Reshaping an antibody interface with Ubiquitin-related modifier 1

The starting design is an antibody Fv that sits against its target mainly through the third heavy-chain loop, CDR-H3, with support from the other heavy-chain loops and the light chain. The target is the Ubiquitin-related modifier 1 homolog from Strongyloides. All structures and changes in binding described here come from a computer model, and none has been measured at the bench.

Target sequence: MEVELQFGGGVEMIFNNQKSIKINLDNNKKWTVKDILEWLLENLMKDCETPEIFIVNGNVRPGILVLINDCDWEILDGVNTVINNNDVITFISTLHGG

Starting design: VH: QVQLVQSGAEVKKPGSSVKVSCKASGGHINSFDISWVRQAPGQGLEWMGWIIAFSGQANYAQKFQGRVIITADESSNTAYMELNSLKSEDTAVYYCAKNAWFLDRRHGPIIISIIAIWGQGTMVTVSS VL: DIVLTQTPLSLPVSLGDQASISCRSSQSLLDDDGDLYKHWYLQKPGQSPKLLIYKASNRASGVPDRFSGSGSGTDFTLKISRVEAEDLGVYFCSQGSDGYLLTFGAGTKLELK

Residues are numbered sequentially along each chain, not by an antibody numbering scheme. In CDR-H3, heavy-chain W101 and L103 form backbone hydrogen bonds with target D72 and D70, while their side chains rest on target L65 and L67. Between them, heavy-chain F102 meets target C71. Heavy-chain R105 makes a salt bridge with target D70 and a hydrogen bond with target Q6. On a neighbouring target helix, E74 meets heavy-chain K98, and I75 is covered by heavy-chain A100 and I114 and light-chain L51 and Y54. The other heavy-chain loops reach target P62, L95 and H96. Each new design is built from and compared with the best so far, called the parent sequence.

The first design combines heavy-chain W101Y with light-chain A60Y. The tryptophan lies against target L65 and hydrogen bonds to D72, while the alanine, in CDR-L2, has no regular contact with the target. The design comes out ahead in the prediction and becomes the parent sequence. Heavy-chain Y101 keeps the tryptophan's contacts, and light-chain Y60 now reaches target I75. Extra cover for this hydrophobic side chain is a plausible source of the gain, although the two swaps are not separated.

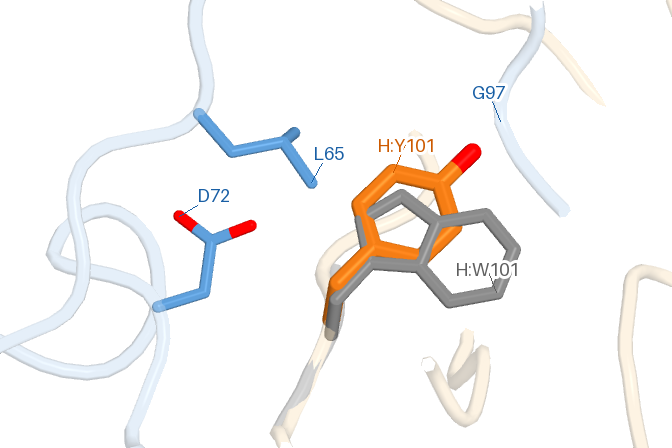
Heavy-chain W101Y beside target L65, D72 and G97, with the old side chain in gray, the new one in orange and target residues in blue. Each close-up shows one of several predicted models, with close polar atoms joined by dashes; the description keeps to bonds found in a majority of the models.

The next design carries heavy-chain K98M and F102T. In the parent sequence, the lysine forms a salt bridge with target E74, and the phenylalanine lies across target C71 and I75. Predicted affinity decreases sharply. The methionine still touches E74 but has no charge to pair with it, and the threonine trades the ring's contacts for a hydrogen bond to the backbone of target D70. The antibody also shifts on the target. The new polar contact probably cannot repay the combined loss of nonpolar surface and charge pairing.

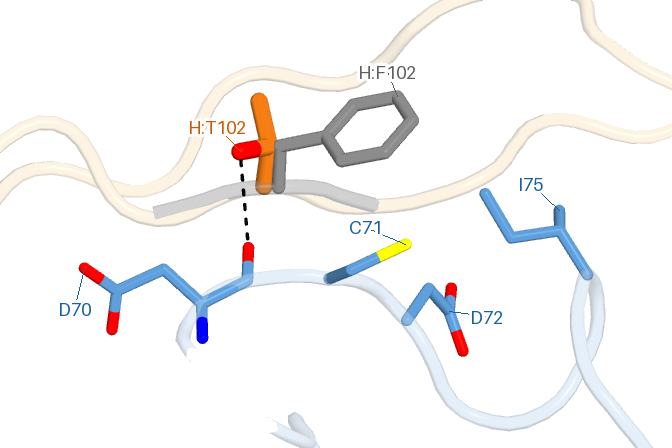
Heavy-chain F102T with target D70, C71, D72 and I75.

Heavy-chain Q57I alters a CDR-H2 residue that makes no lasting target contact, and its partner, heavy-chain Y101W, returns tryptophan to the site beside target L65 and D72. This design ranks worse. The isoleucine stays clear of the target, and the tryptophan makes the same contacts as the tyrosine. Elsewhere, heavy-chain F54 picks up target L95, while heavy-chain I52 leaves H96 and heavy-chain K98 loses its salt bridge. These indirect changes may matter, but the contacts at the swapped positions do not explain the result.

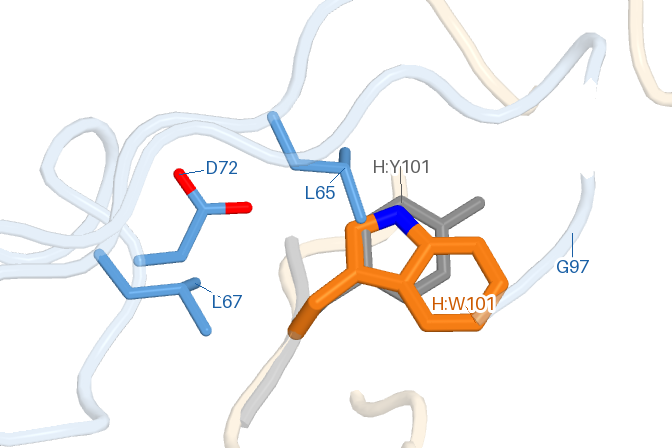
Heavy-chain Y101W with target L65, L67, D72 and G97.

Heavy-chain Y101L and R105F come next, replacing the ring on target L65 and the arginine that binds target D70 and Q6. By the model, this antibody is much less likely to bind. It cannot be placed on the target with confidence, so there are no new contacts to interpret. On chemical grounds, phenylalanine can supply neither the arginine's charge nor its side-chain hydrogen bonds, and leucine lacks the tyrosine's broad, flat face.

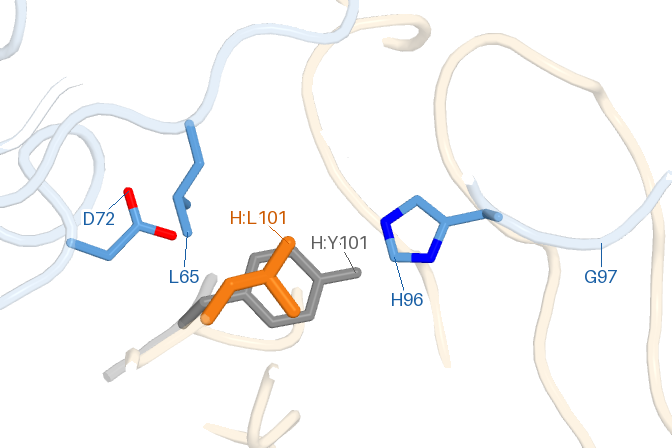
Heavy-chain Y101L with target L65, D72, H96 and G97.

Another design pairs heavy-chain F102Y, which adds a hydroxyl to the ring on target C71 and I75, with heavy-chain R105Q, at the salt bridge to target D70. It falls far behind in the prediction. The antibody moves, and the tyrosine keeps C71 but loses I75. The glutamine only grazes D70 and makes no bond to Q6. Being shorter than arginine and neutral, it seems a poor substitute here, though the added hydroxyl may share the blame.

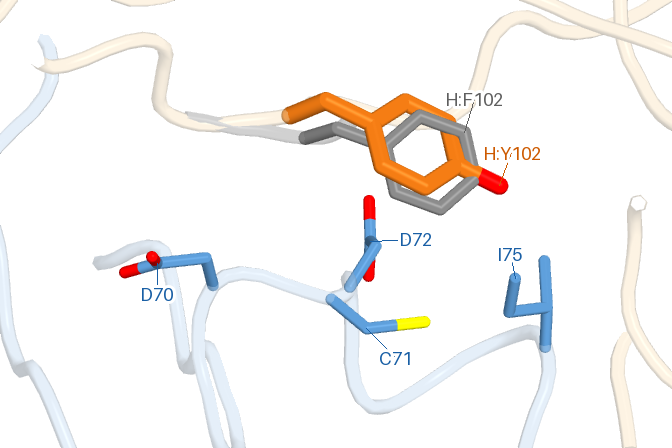
Heavy-chain F102Y with target D70, C71, D72 and I75.

Heavy-chain K98P and R105F together replace the positive residues paired with target E74 and D70. The combination is predicted to destabilize the complex severely, and the model finds no reliable arrangement of the two proteins. Neither new side chain can form a salt bridge with this acidic surface. Proline also restricts the backbone and could distort the base of CDR-H3.

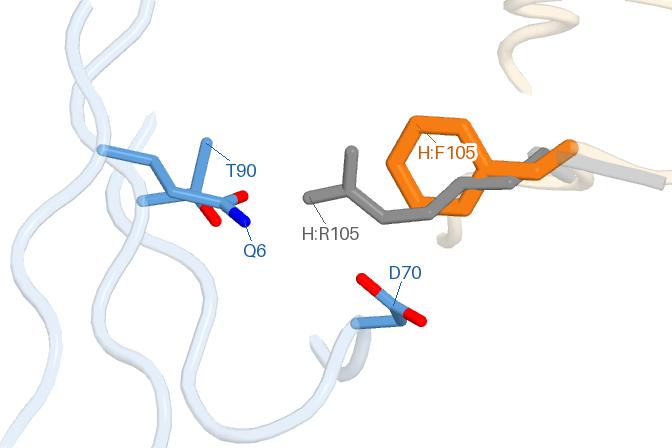
Heavy-chain R105F with target Q6, D70 and T90.

The following design joins heavy-chain F102Y to R105F, changing the residue over target C71 and I75 and the one bound to D70 and Q6. It ranks far worse, and its position on the target is uncertain. Every design lacking heavy-chain R105 has now fared badly, with differing companion swaps. That pattern suggests the arginine is important, although it is never changed alone.

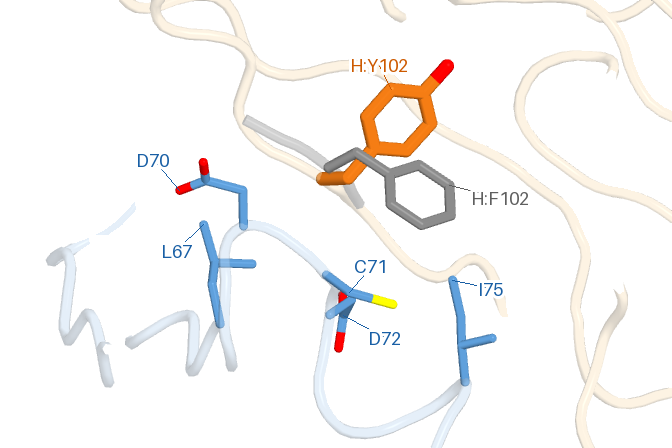
Heavy-chain F102Y with target L67, D70, C71, D72 and I75.

Heavy-chain N99L changes a CDR-H3 residue with no consistent target contact, and heavy-chain Y101W again changes the ring beside target L65 and D72. Predicted affinity is essentially unchanged, so the parent sequence stays. The leucine finds no partner on the target, and the tryptophan preserves the tyrosine's interactions. Heavy-chain I52 loses target H96 and light-chain Y54 loses C71, without evident cost. Either ring therefore seems acceptable at heavy-chain 101, which makes light-chain Y60 the likelier source of the first design's gain.

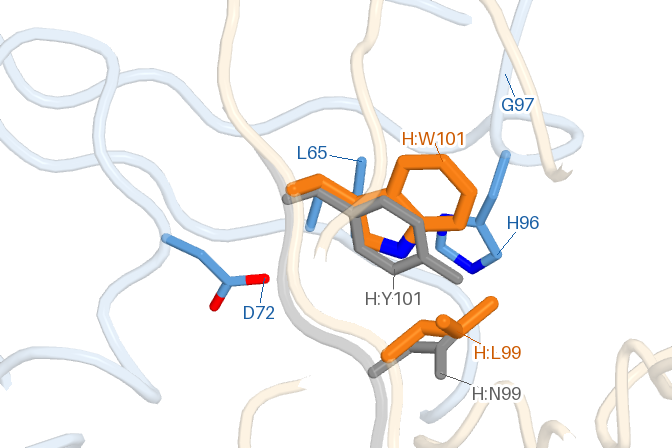
Heavy-chain Y101W and N99L with target L65, D72, H96 and G97.

In the next design, heavy-chain K98H alters the salt-bridge partner of target E74, and heavy-chain Y101L alters the residue against L65 and D72. The model rates binding as far less likely and gives no trustworthy placement for the antibody. Histidine is shorter than lysine and mostly uncharged at neutral pH, while leucine again removes the aromatic ring. Either could contribute.

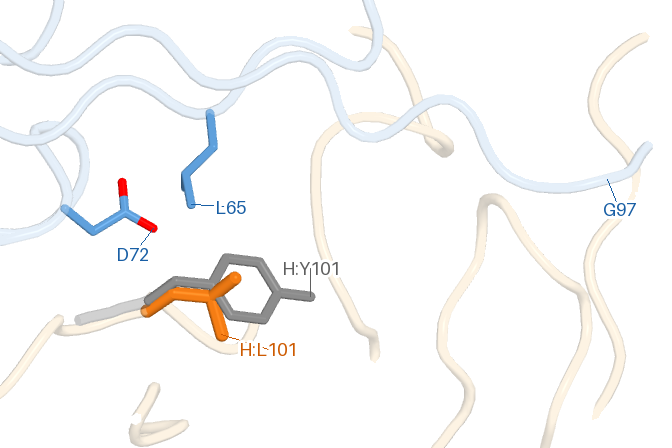
Heavy-chain Y101L with target L65, D72 and G97.

Heavy-chain I111D and light-chain G99R introduce charges at the margins of the interface. The isoleucine only brushes target L65 and G97, and the glycine, in CDR-L3, has no regular target contact. There is a large decrease in predicted affinity. Neither new residue engages the target, and contact with target I75 passes from heavy-chain A100 to A116. These small changes do not account for the drop. One possibility is that the swaps disturb the shape of the binding loops.

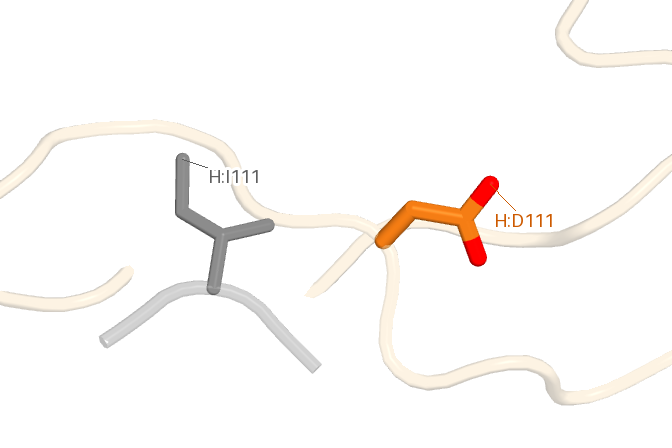
Heavy-chain I111D, shown with the old binder laid onto the new pose and no target residue near enough to draw.

Heavy-chain I117E and light-chain Y54D place acids where isoleucine touches target E74 and a framework tyrosine covers target C71 and I75. The design comes out behind in the prediction. The glutamate loses hold of the target, and the aspartate makes only a glancing contact with I75. Both swaps remove nonpolar surface, and their negative charges are probably unwelcome near a target patch that is already acidic.

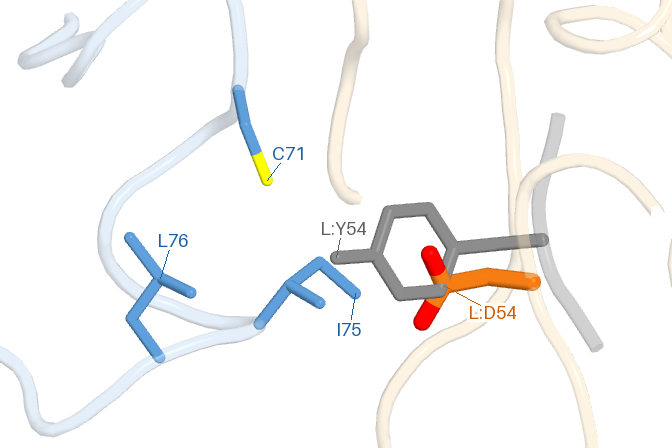
Light-chain Y54D with target C71, I75 and L76.

Two tyrosines become leucines in heavy-chain Y101L with light-chain Y54L. The former sits by target L65 and D72, the latter by C71 and I75. This pair is predicted to destabilize the complex greatly. Heavy-chain L101 retains the L65 contact and the backbone hydrogen bonds, but light-chain L54 no longer reaches the target. The antibody shifts, and heavy-chain K98 gains a salt bridge with target D72. Hydrophobic character alone appears insufficient, and the size and shape of the rings may matter at one or both sites.

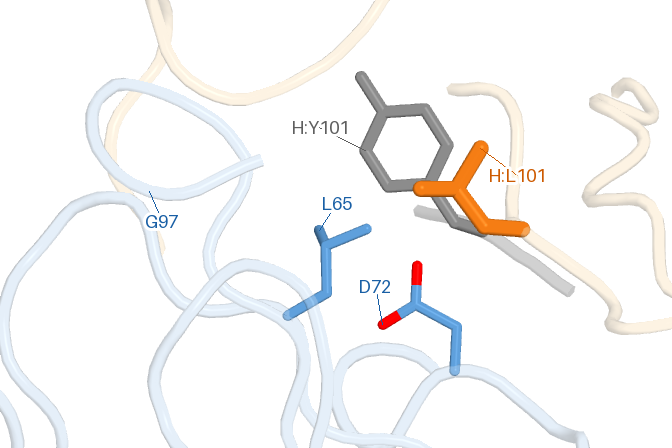
Heavy-chain Y101L with target L65, D72 and G97.

Heavy-chain I52N changes the CDR-H2 residue against target H96, while heavy-chain A116V enlarges a side chain that just reaches target I75. Predicted affinity increases, and both swaps enter the parent sequence. The asparagine remains against H96, and the valine makes full contact with I75, although light-chain Y54 lets go of C71. Valine's extra methyl groups may fill a gap beside I75, and a polar amide may suit the histidine. Their separate shares are unknown.

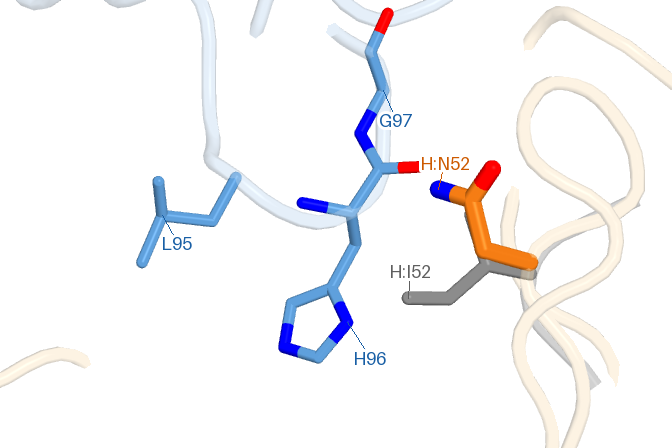
Heavy-chain I52N with target L95, H96 and G97.

On this new parent sequence, heavy-chain S31M is combined with K98Y. The serine lightly touches target P62 and G63, and the lysine holds its salt bridge with E74. The design ranks about level with the parent sequence, and neither swap is kept. The methionine settles against P62, while the tyrosine scarcely reaches E74. Heavy-chain F32 moves into contact with E74, and heavy-chain V116 loses I75. Gains and losses may cancel. The salt bridge is evidently dispensable in this setting, so the earlier poor predictions with swaps at heavy-chain 98 cannot simply be assigned to its loss.

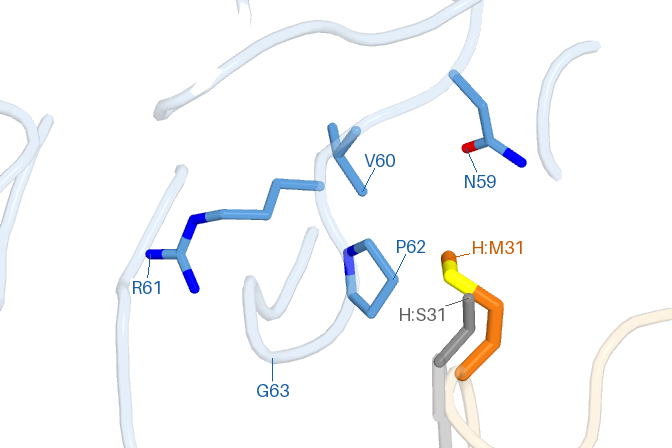
Heavy-chain S31M with target N59, V60, R61, P62 and G63.

Heavy-chain N30L and F54I change residues in CDR-H1 and CDR-H2 that both lie against target P62 in the parent sequence. The design ranks better, and both swaps are carried forward. The leucine only skims P62 and G63, whereas the isoleucine nestles against P62, G63 and L95. A compact, branched side chain may fit between these target loops better than a flat ring, though the leucine could also contribute.

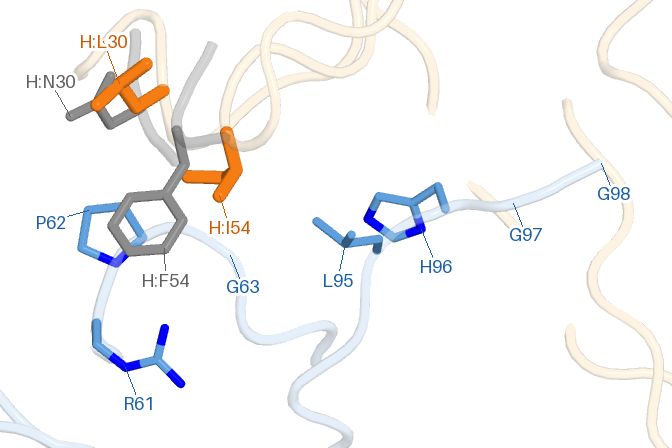
Heavy-chain F54I and N30L with target R61, P62, G63, L95, H96, G97 and G98.

This design is the best of the series, ranking far better than the start, with a confidently predicted interface. It carries heavy-chain N30L, I52N, F54I, W101Y and A116V, together with light-chain A60Y. In its modelled complex, light-chain Y100 also touches the target's terminal G98 and hydrogen bonds to its backbone.

Final design: VH: QVQLVQSGAEVKKPGSSVKVSCKASGGHILSFDISWVRQAPGQGLEWMGWINAISGQANYAQKFQGRVIITADESSNTAYMELNSLKSEDTAVYYCAKNAYFLDRRHGPIIISIIVIWGQGTMVTVSS VL: DIVLTQTPLSLPVSLGDQASISCRSSQSLLDDDGDLYKHWYLQKPGQSPKLLIYKASNRYSGVPDRFSGSGSGTDFTLKISRVEAEDLGVYFCSQGSDGYLLTFGAGTKLELK

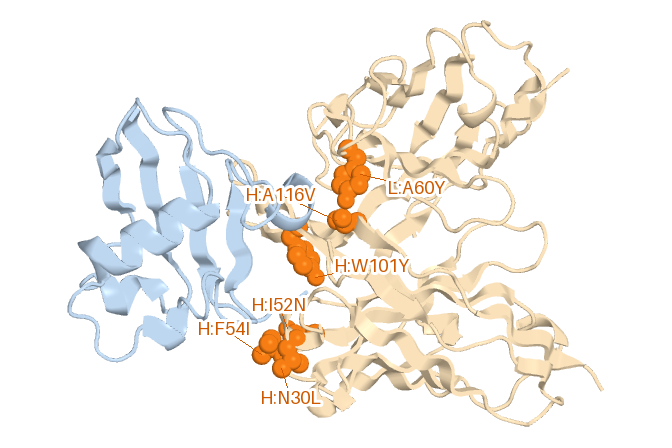
The whole final complex, with the target in pale blue, the antibody in pale orange and side chains that differ from the start as orange spheres.

For this target, the predictions favor a CDR-H3 that pairs its backbone with target D70 and D72. They favor tyrosine or tryptophan at heavy-chain 101 against L65, phenylalanine at 102 across C71 and I75, and arginine at 105 for D70 and Q6. Heavy-chain L103, never varied, covers L67. Lysine at heavy-chain 98 suits target E74, though it is not always required. Target I75 is best surrounded by nonpolar and aromatic side chains, here heavy-chain A100, I114 and V116 and light-chain Y54 and Y60. A branched hydrophobic residue at heavy-chain 54 appears to suit P62, G63 and L95.

Since every swap is made with a partner, the cautions are also inferences. The predictions argue against removing heavy-chain R105, putting leucine in place of the ring at heavy-chain 101 or light-chain 54, and making heavy-chain 102 more polar. They also disfavor acids beside target E74 and I75, and the pairing of new charges at heavy-chain 111 and light-chain 99.